The target is a bacterial DNA N-6-adenine-methyltransferase (Dam), an enzyme that methylates adenine bases in DNA.

Its sequence is: MKDKKSGIGSHHSANMKKDEWLTPPDVIEALGRFDLDPCSPINKPWATAKNHFSIKDDGLSQIWSGRVWCNPPYGLEAARWLNKLKNHKDGIALIFARTETKMFFDHVWNDADALLFIEGRLYFHHVDGSRAKANSGAPSVLIAYGKSNAEILKNCKIKGKYIQLS

The starting design is a 71-residue minibinder: MSEFEDYYEMYLAAKEQYERSLELLEEGVISENHAQYAKEAFEFFKQQFLDKAPITPEEFEKEIERQRREQ

Backbone model:
């Protein structure tokens, strides 16, 4: 066996069990209370905020208030949600880190106050409540809009890489 | 499949993202700060793979390629 340096000096590396990764409820608990989730799935098995808009409400057309949690639909639609969140100035989004895309440069690198690239991967639940297999090759990233939310990402218990953008 | 494959894919995605950021920097589309942020993300995901896997990403890539040739 080659003596290549790897995780020997790391608490959370090769000794971790496979199923000790974060779940979305753990993420919300670490970030504190949110007032609104404007892009919630209809049958989400856990609450993310006091108030929720679903696809039936068309959250982009609604007035947003309070501290916003946004886990937008994947793909080009994410840009519209991030743009509204940036203009709202008070919230945190969760997306896959496709940092090489024009969407990410335009709406995250250029617009956000901070990022937290999450260590490992998230487990999601199916709409029936069962725990889904992790099914993404891309990392997950939390994106803070507003300086108070950036400070929360910097100091929260979620393991990852914090980057202050502005 | 391999328990390290997800971490390798995260590393590879971040590597490609950083390499793309260097091209955009040369084209004047992004700033040096943005390229530096992409570099920091890449280094983080590289270290994440090294913490989880008993081999380097380069060695893992060679093993995947060897297995493909033997198919």

The site on the target combines a hydrophobic stretch (F105, W109, F117, P139, I163 and L165) with more polar loops, A97 to E100 and E119 to R121. The binder lays two helices across it, and each candidate makes one or more swaps in the parent, the best design so far. All structures and outcomes here come from a structural model, so they are plausible predictions that have not been checked by experiment.

The first candidate combines D6W, Y7N and Q48Y. In the parent, D6 forms a salt bridge with target R121, Y7 rests against target G120, and Q48 hydrogen-bonds to that glycine's backbone. The predicted effect is negative, and the binder can no longer be placed reliably. Disturbing several holds on one loop may be the cause, though no single swap can be blamed.

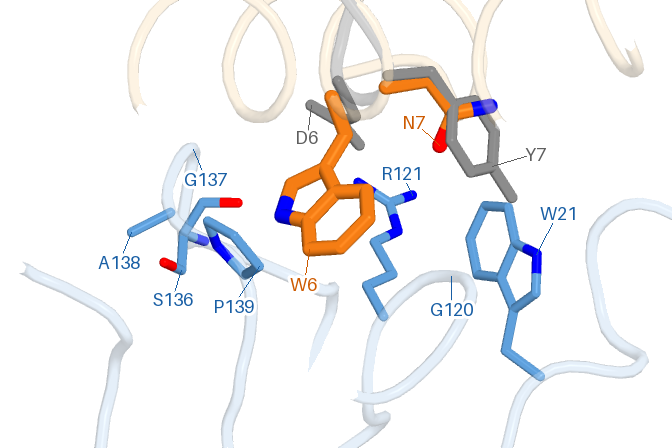
D6W and Y7N overlaid on the parent's pose near target G120 and R121, with old side chains gray, new ones orange and target residues blue. These views use one predicted model apiece and draw its polar contacts as dashes; only those that persist from model to model count as bonds in the text.

Next come R20V, A38K and L50A. R20 lies against target E100, A38 only grazes target W109, and L50 has no lasting contact. This is a poorer predicted binder, with no well-defined position on the target. Removing a positive side chain beside E100 could matter, as could putting a long, charged one beside W109.

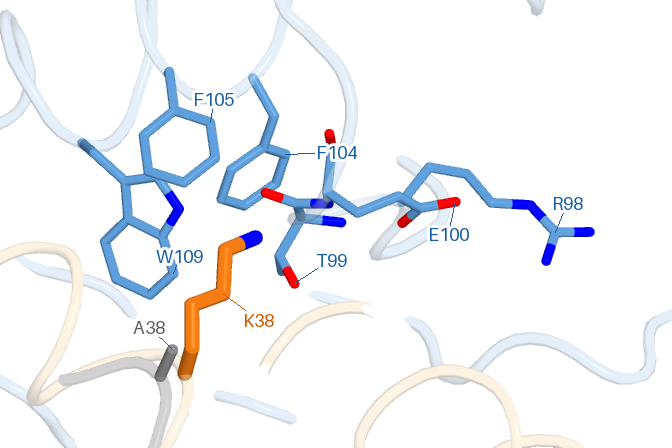
A38K superimposed on the parent's pose, with target E100, F105 and W109.

E19L changes a helix 1 glutamate that makes no steady contact with the target. The swap is computed to be unfavorable, and the binding mode becomes uncertain. The contacts do not explain why.

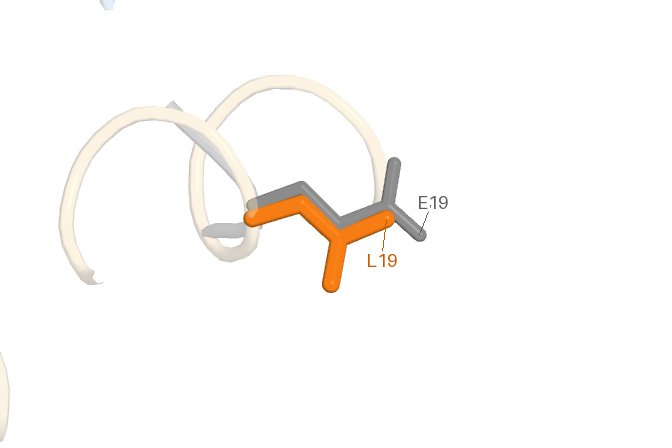
E19L overlaid on the parent's pose, with no target residue near enough to draw.

E9Y replaces another helix 1 glutamate, which just brushes target G137. Predicted binding is essentially unchanged, so the parent stays. The binder shifts, but the tyrosine also only skims G137, suggesting that its ring finds little to cover.

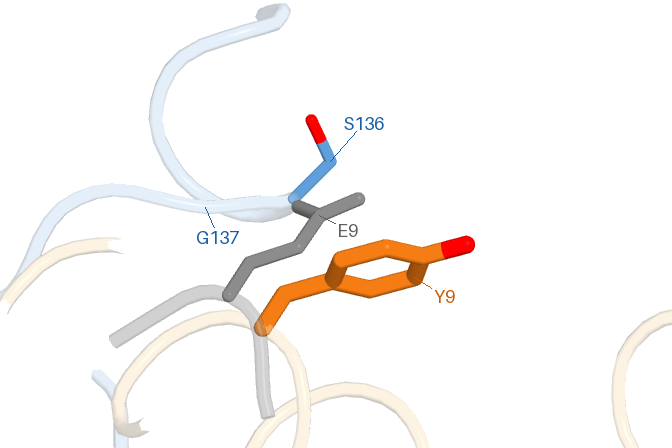
E9Y beside target S136 and G137.

A38R revisits the helix 2 alanine at the edge of target W109. The result is a predicted loss, without a dependable placement. Together with the earlier lysine, this suggests that a long, positive side chain fits poorly so near the target's aromatic rings.

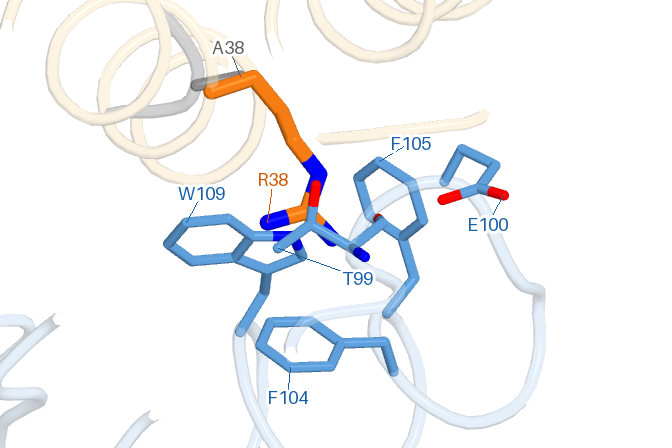
A38R laid onto the parent's pose, near target F104, F105 and W109.

Y7V, Q17R and F45V are tried together. Y7 touches target G120, Q17 hydrogen-bonds to target T99, E100 and the A97 backbone, and F45 sits against target F117 and P139. The predicted effect is negative, and no convincing complex emerges. Arginine may not reproduce the glutamine's hydrogen bonds, and valine covers less surface than either ring, but these effects cannot be separated.

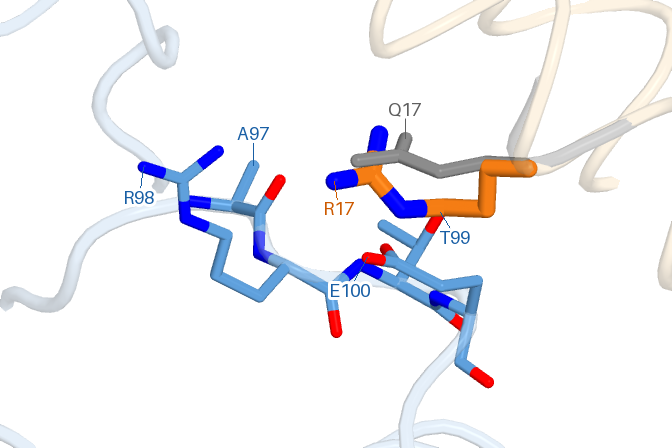
Q17R superimposed on the parent's pose, beside target A97 to E100.

Another candidate carries M10W, Y37K and F45V. M10 nestles against target G120, R121 and P139, Y37 covers target W109, I163 and L165, and F45 meets target F117 and P139. The combination is computed to be unfavorable and leaves the binder's position unresolved. Each swap alters a packing residue, so a poorer hydrophobic fit is a reasonable guess.

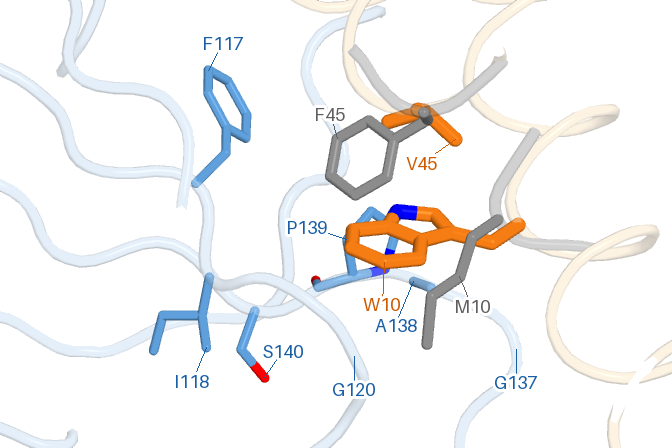
M10W and F45V overlaid on the parent's pose, near target F117, G120 and P139.

Q17T changes only the glutamine that hydrogen-bonds to target A97, T99 and E100. It gives a predicted loss, with no trustworthy pose. Threonine is polar but probably too short, and with the arginine candidate in mind, this loop seems to suit glutamine's reach and its amide, which both donates and accepts hydrogen bonds.

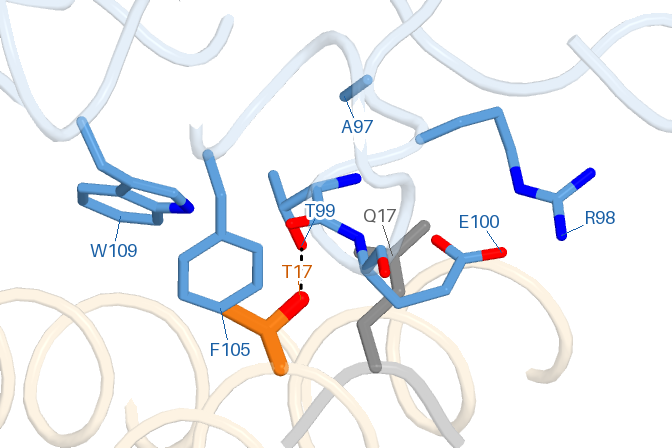
Q17T with target A97, T99 and E100.

F45Y adds a hydroxyl to the helix 2 ring lying against target F117 and P139. The predicted effect is positive, and this candidate becomes the parent. Y45 keeps those contacts, touches target I118 and hydrogen-bonds to its backbone, although binder Q17 stops packing against target E100. The likely benefit is that the hydroxyl satisfies a backbone group while the ring still covers hydrophobic surface, neither of which valine could match.

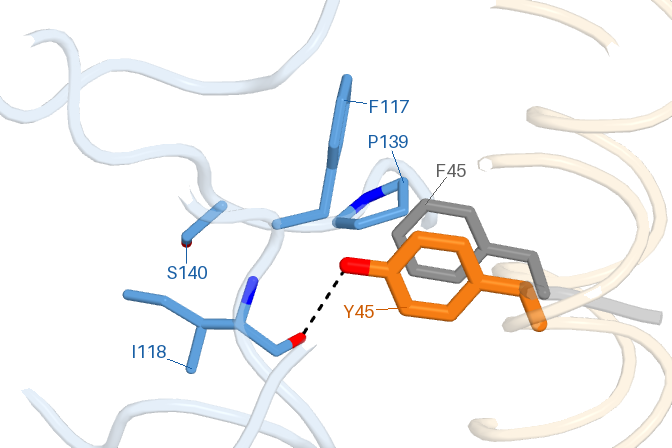
F45Y among target F117, I118 and P139.

On this parent come M10Q, Q36E and A41D. M10 lies against target G120, R121 and P139, Q36 has no regular partner, and A41 touches target F117. The predicted loss is large, and the binder finds no clear seat. Burying aspartate against a phenyl ring would be costly, and a more polar residue 10 may add to that, but neither is tested alone.

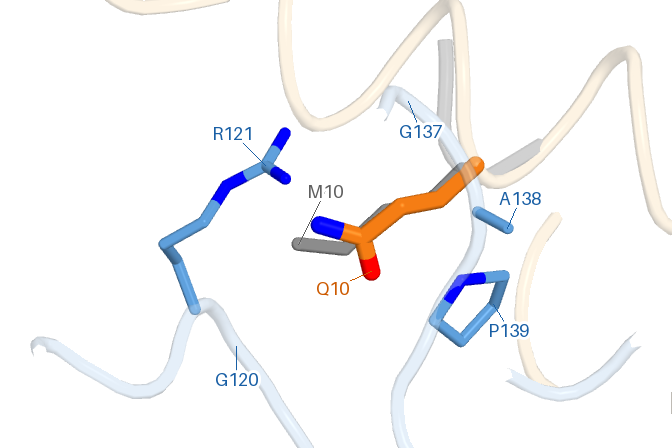
M10Q laid onto the parent's pose, near target G120, R121 and P139.

A41I enlarges that same alanine facing target F117. This is a far better predicted binder and takes over as parent. I41 reaches target W109 and I163 as well as F117, while binder L24 loses its packing with target F105, and binder Y45 with target I118. Isoleucine probably fills a hydrophobic hollow that alanine leaves partly empty and that would not welcome aspartate.

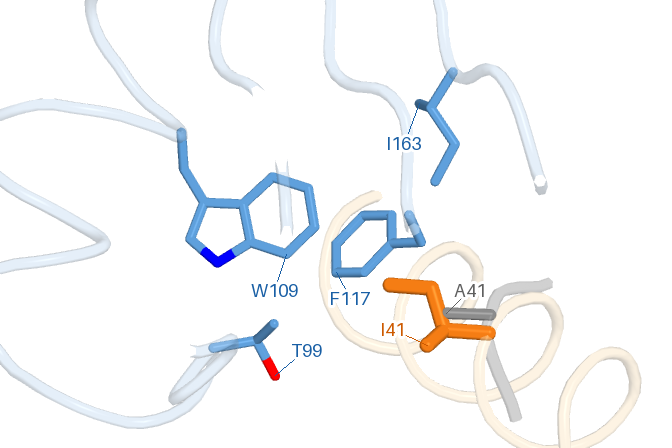
A41I with target W109, F117 and I163.

The next set is M10D, D51M and K52R. M10 now contacts target G120, R121, G137 and P139, whereas D51 and K52 have no steady partners. The set is computed to be strongly unfavorable. In a shifted pose, D10 still touches target P139, binder D10 and E9 form salt bridges with target R121, and R52 forms one with target E119. However, binder Y45 loses its backbone hydrogen bond and binder R20 leaves target E100. The new charge pairs apparently cannot repay the lost packing and hydrogen bonding.

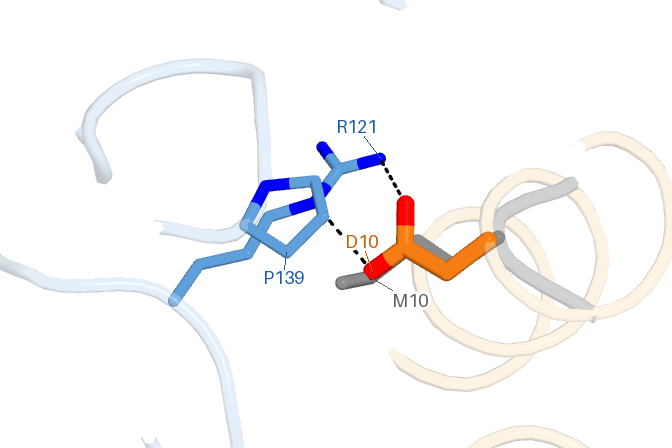
M10D near target R121 and P139, with the parent laid onto the new pose.

D6A, L24F and Y37R follow. D6 leans on target R121, L24 scarcely reaches target E100, and Y37 covers target W109, I163 and L165. The predicted effect is strongly negative. The binder shifts, yet A6 and R37 keep the same neighbors and F24 meets target F105, so the contacts alone offer little explanation. Trading an aromatic ring for a charge over hydrophobic surface is one possible cause.

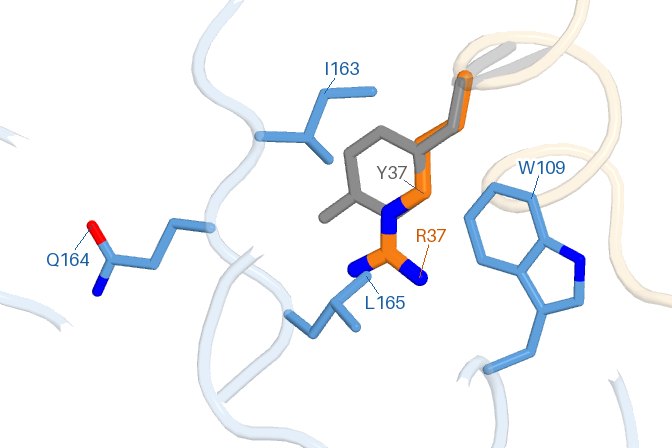
Y37R near target W109, I163 and L165, with the parent overlaid on the new pose.

Y37W acts alone on that tyrosine over target W109, I163 and L165. The predicted effect is neutral, and tyrosine is retained. Tryptophan covers the same residues, and binder E9 gains a salt bridge with target R121. Either aromatic ring seems to serve, with no reward for the larger one.

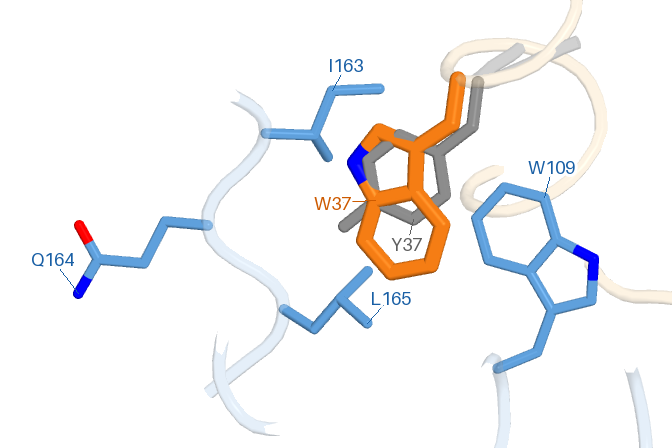
Y37W against target W109, I163 and L165.

D6E lengthens the acidic side chain resting on target R121. Computed binding stays about level, and the swap is not kept. E6 forms a salt bridge with R121, while binder A13 and Y45 gain contact with target A138 and I118, respectively. A charge pair here may add little because water competes for both partners.

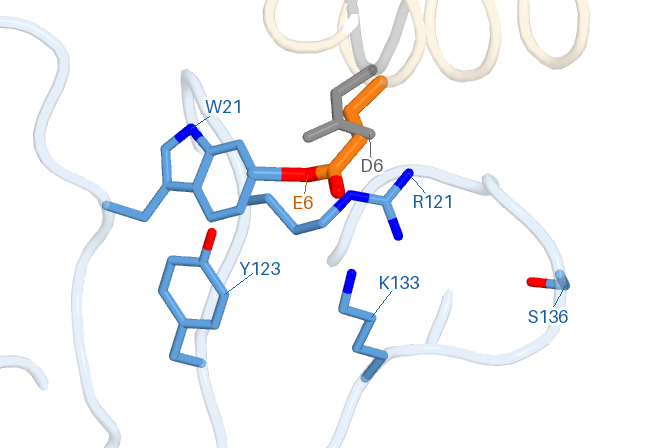
D6E with target W21, R121 and K133.

H34I, E40Q and A53V arrive together. H34 lies against target F105 and W109, E40 only grazes target K161, and A53 has no persistent contact. The result is a predicted gain, and all three swaps are kept. I34 sits on the same aromatic pair, while Q40 remains marginal and V53 unengaged. As the pose shifts, binder A13, L24 and Y45 pick up target A138, F105 and I118, respectively, and binder I41 loses target W109. Isoleucine may suit the rings better than the more polar histidine, though the credit belongs to the set.

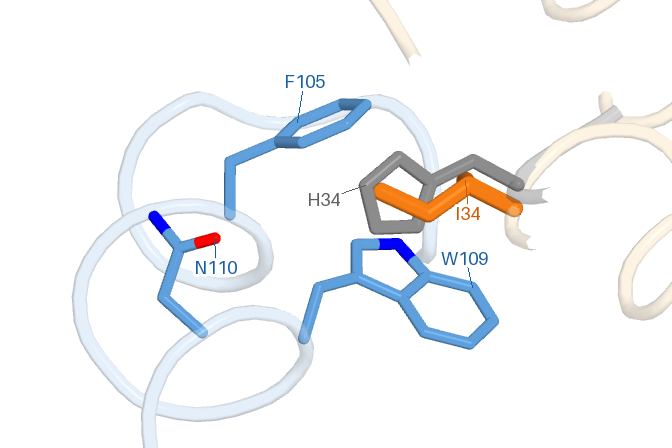
H34I beside target F105, W109 and N110.

That candidate is the best overall. It carries H34I, E40Q, A41I, F45Y and A53V, has a confidently modelled interface, and is a far better predicted binder than the start.

Its sequence is: MSEFEDYYEMYLAAKEQYERSLELLEEGVISENIAQYAKQIFEFYKQQFLDKVPITPEEFEKEIERQRREQ

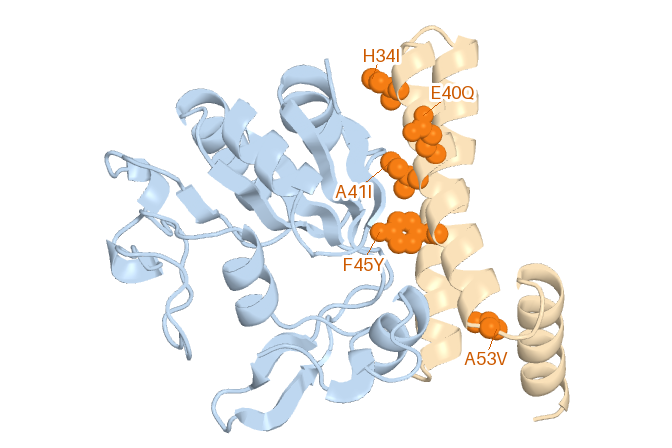
The whole final complex, with the target pale blue, the binder pale orange and side chains that differ from the start as orange spheres.

Against this target, the predictions favor a hydrophobic face on binder helix 2, supported by hydrogen bonds to the target's backbone. The clearest preferences are isoleucine at 41, against target F117 and I163, and tyrosine at 45, bonding to the backbone of target I118. Position 37 takes tyrosine or tryptophan over target W109, I163 and L165. Isoleucine at 34 appears to suit target F105 and W109, though it is never tested alone.

On helix 1, the predictions favor keeping glutamine at 17 for target A97 and T99 and, less certainly, methionine at 10 against target G120, R121 and P139. Either acidic residue serves at 6, beside target R121. They disfavor arginine at 38 and leucine at 19 and, on the evidence of combined swaps, charges at 10, 37 or 41 and valine at 45. Extra salt bridges appear to be no substitute for close hydrophobic packing.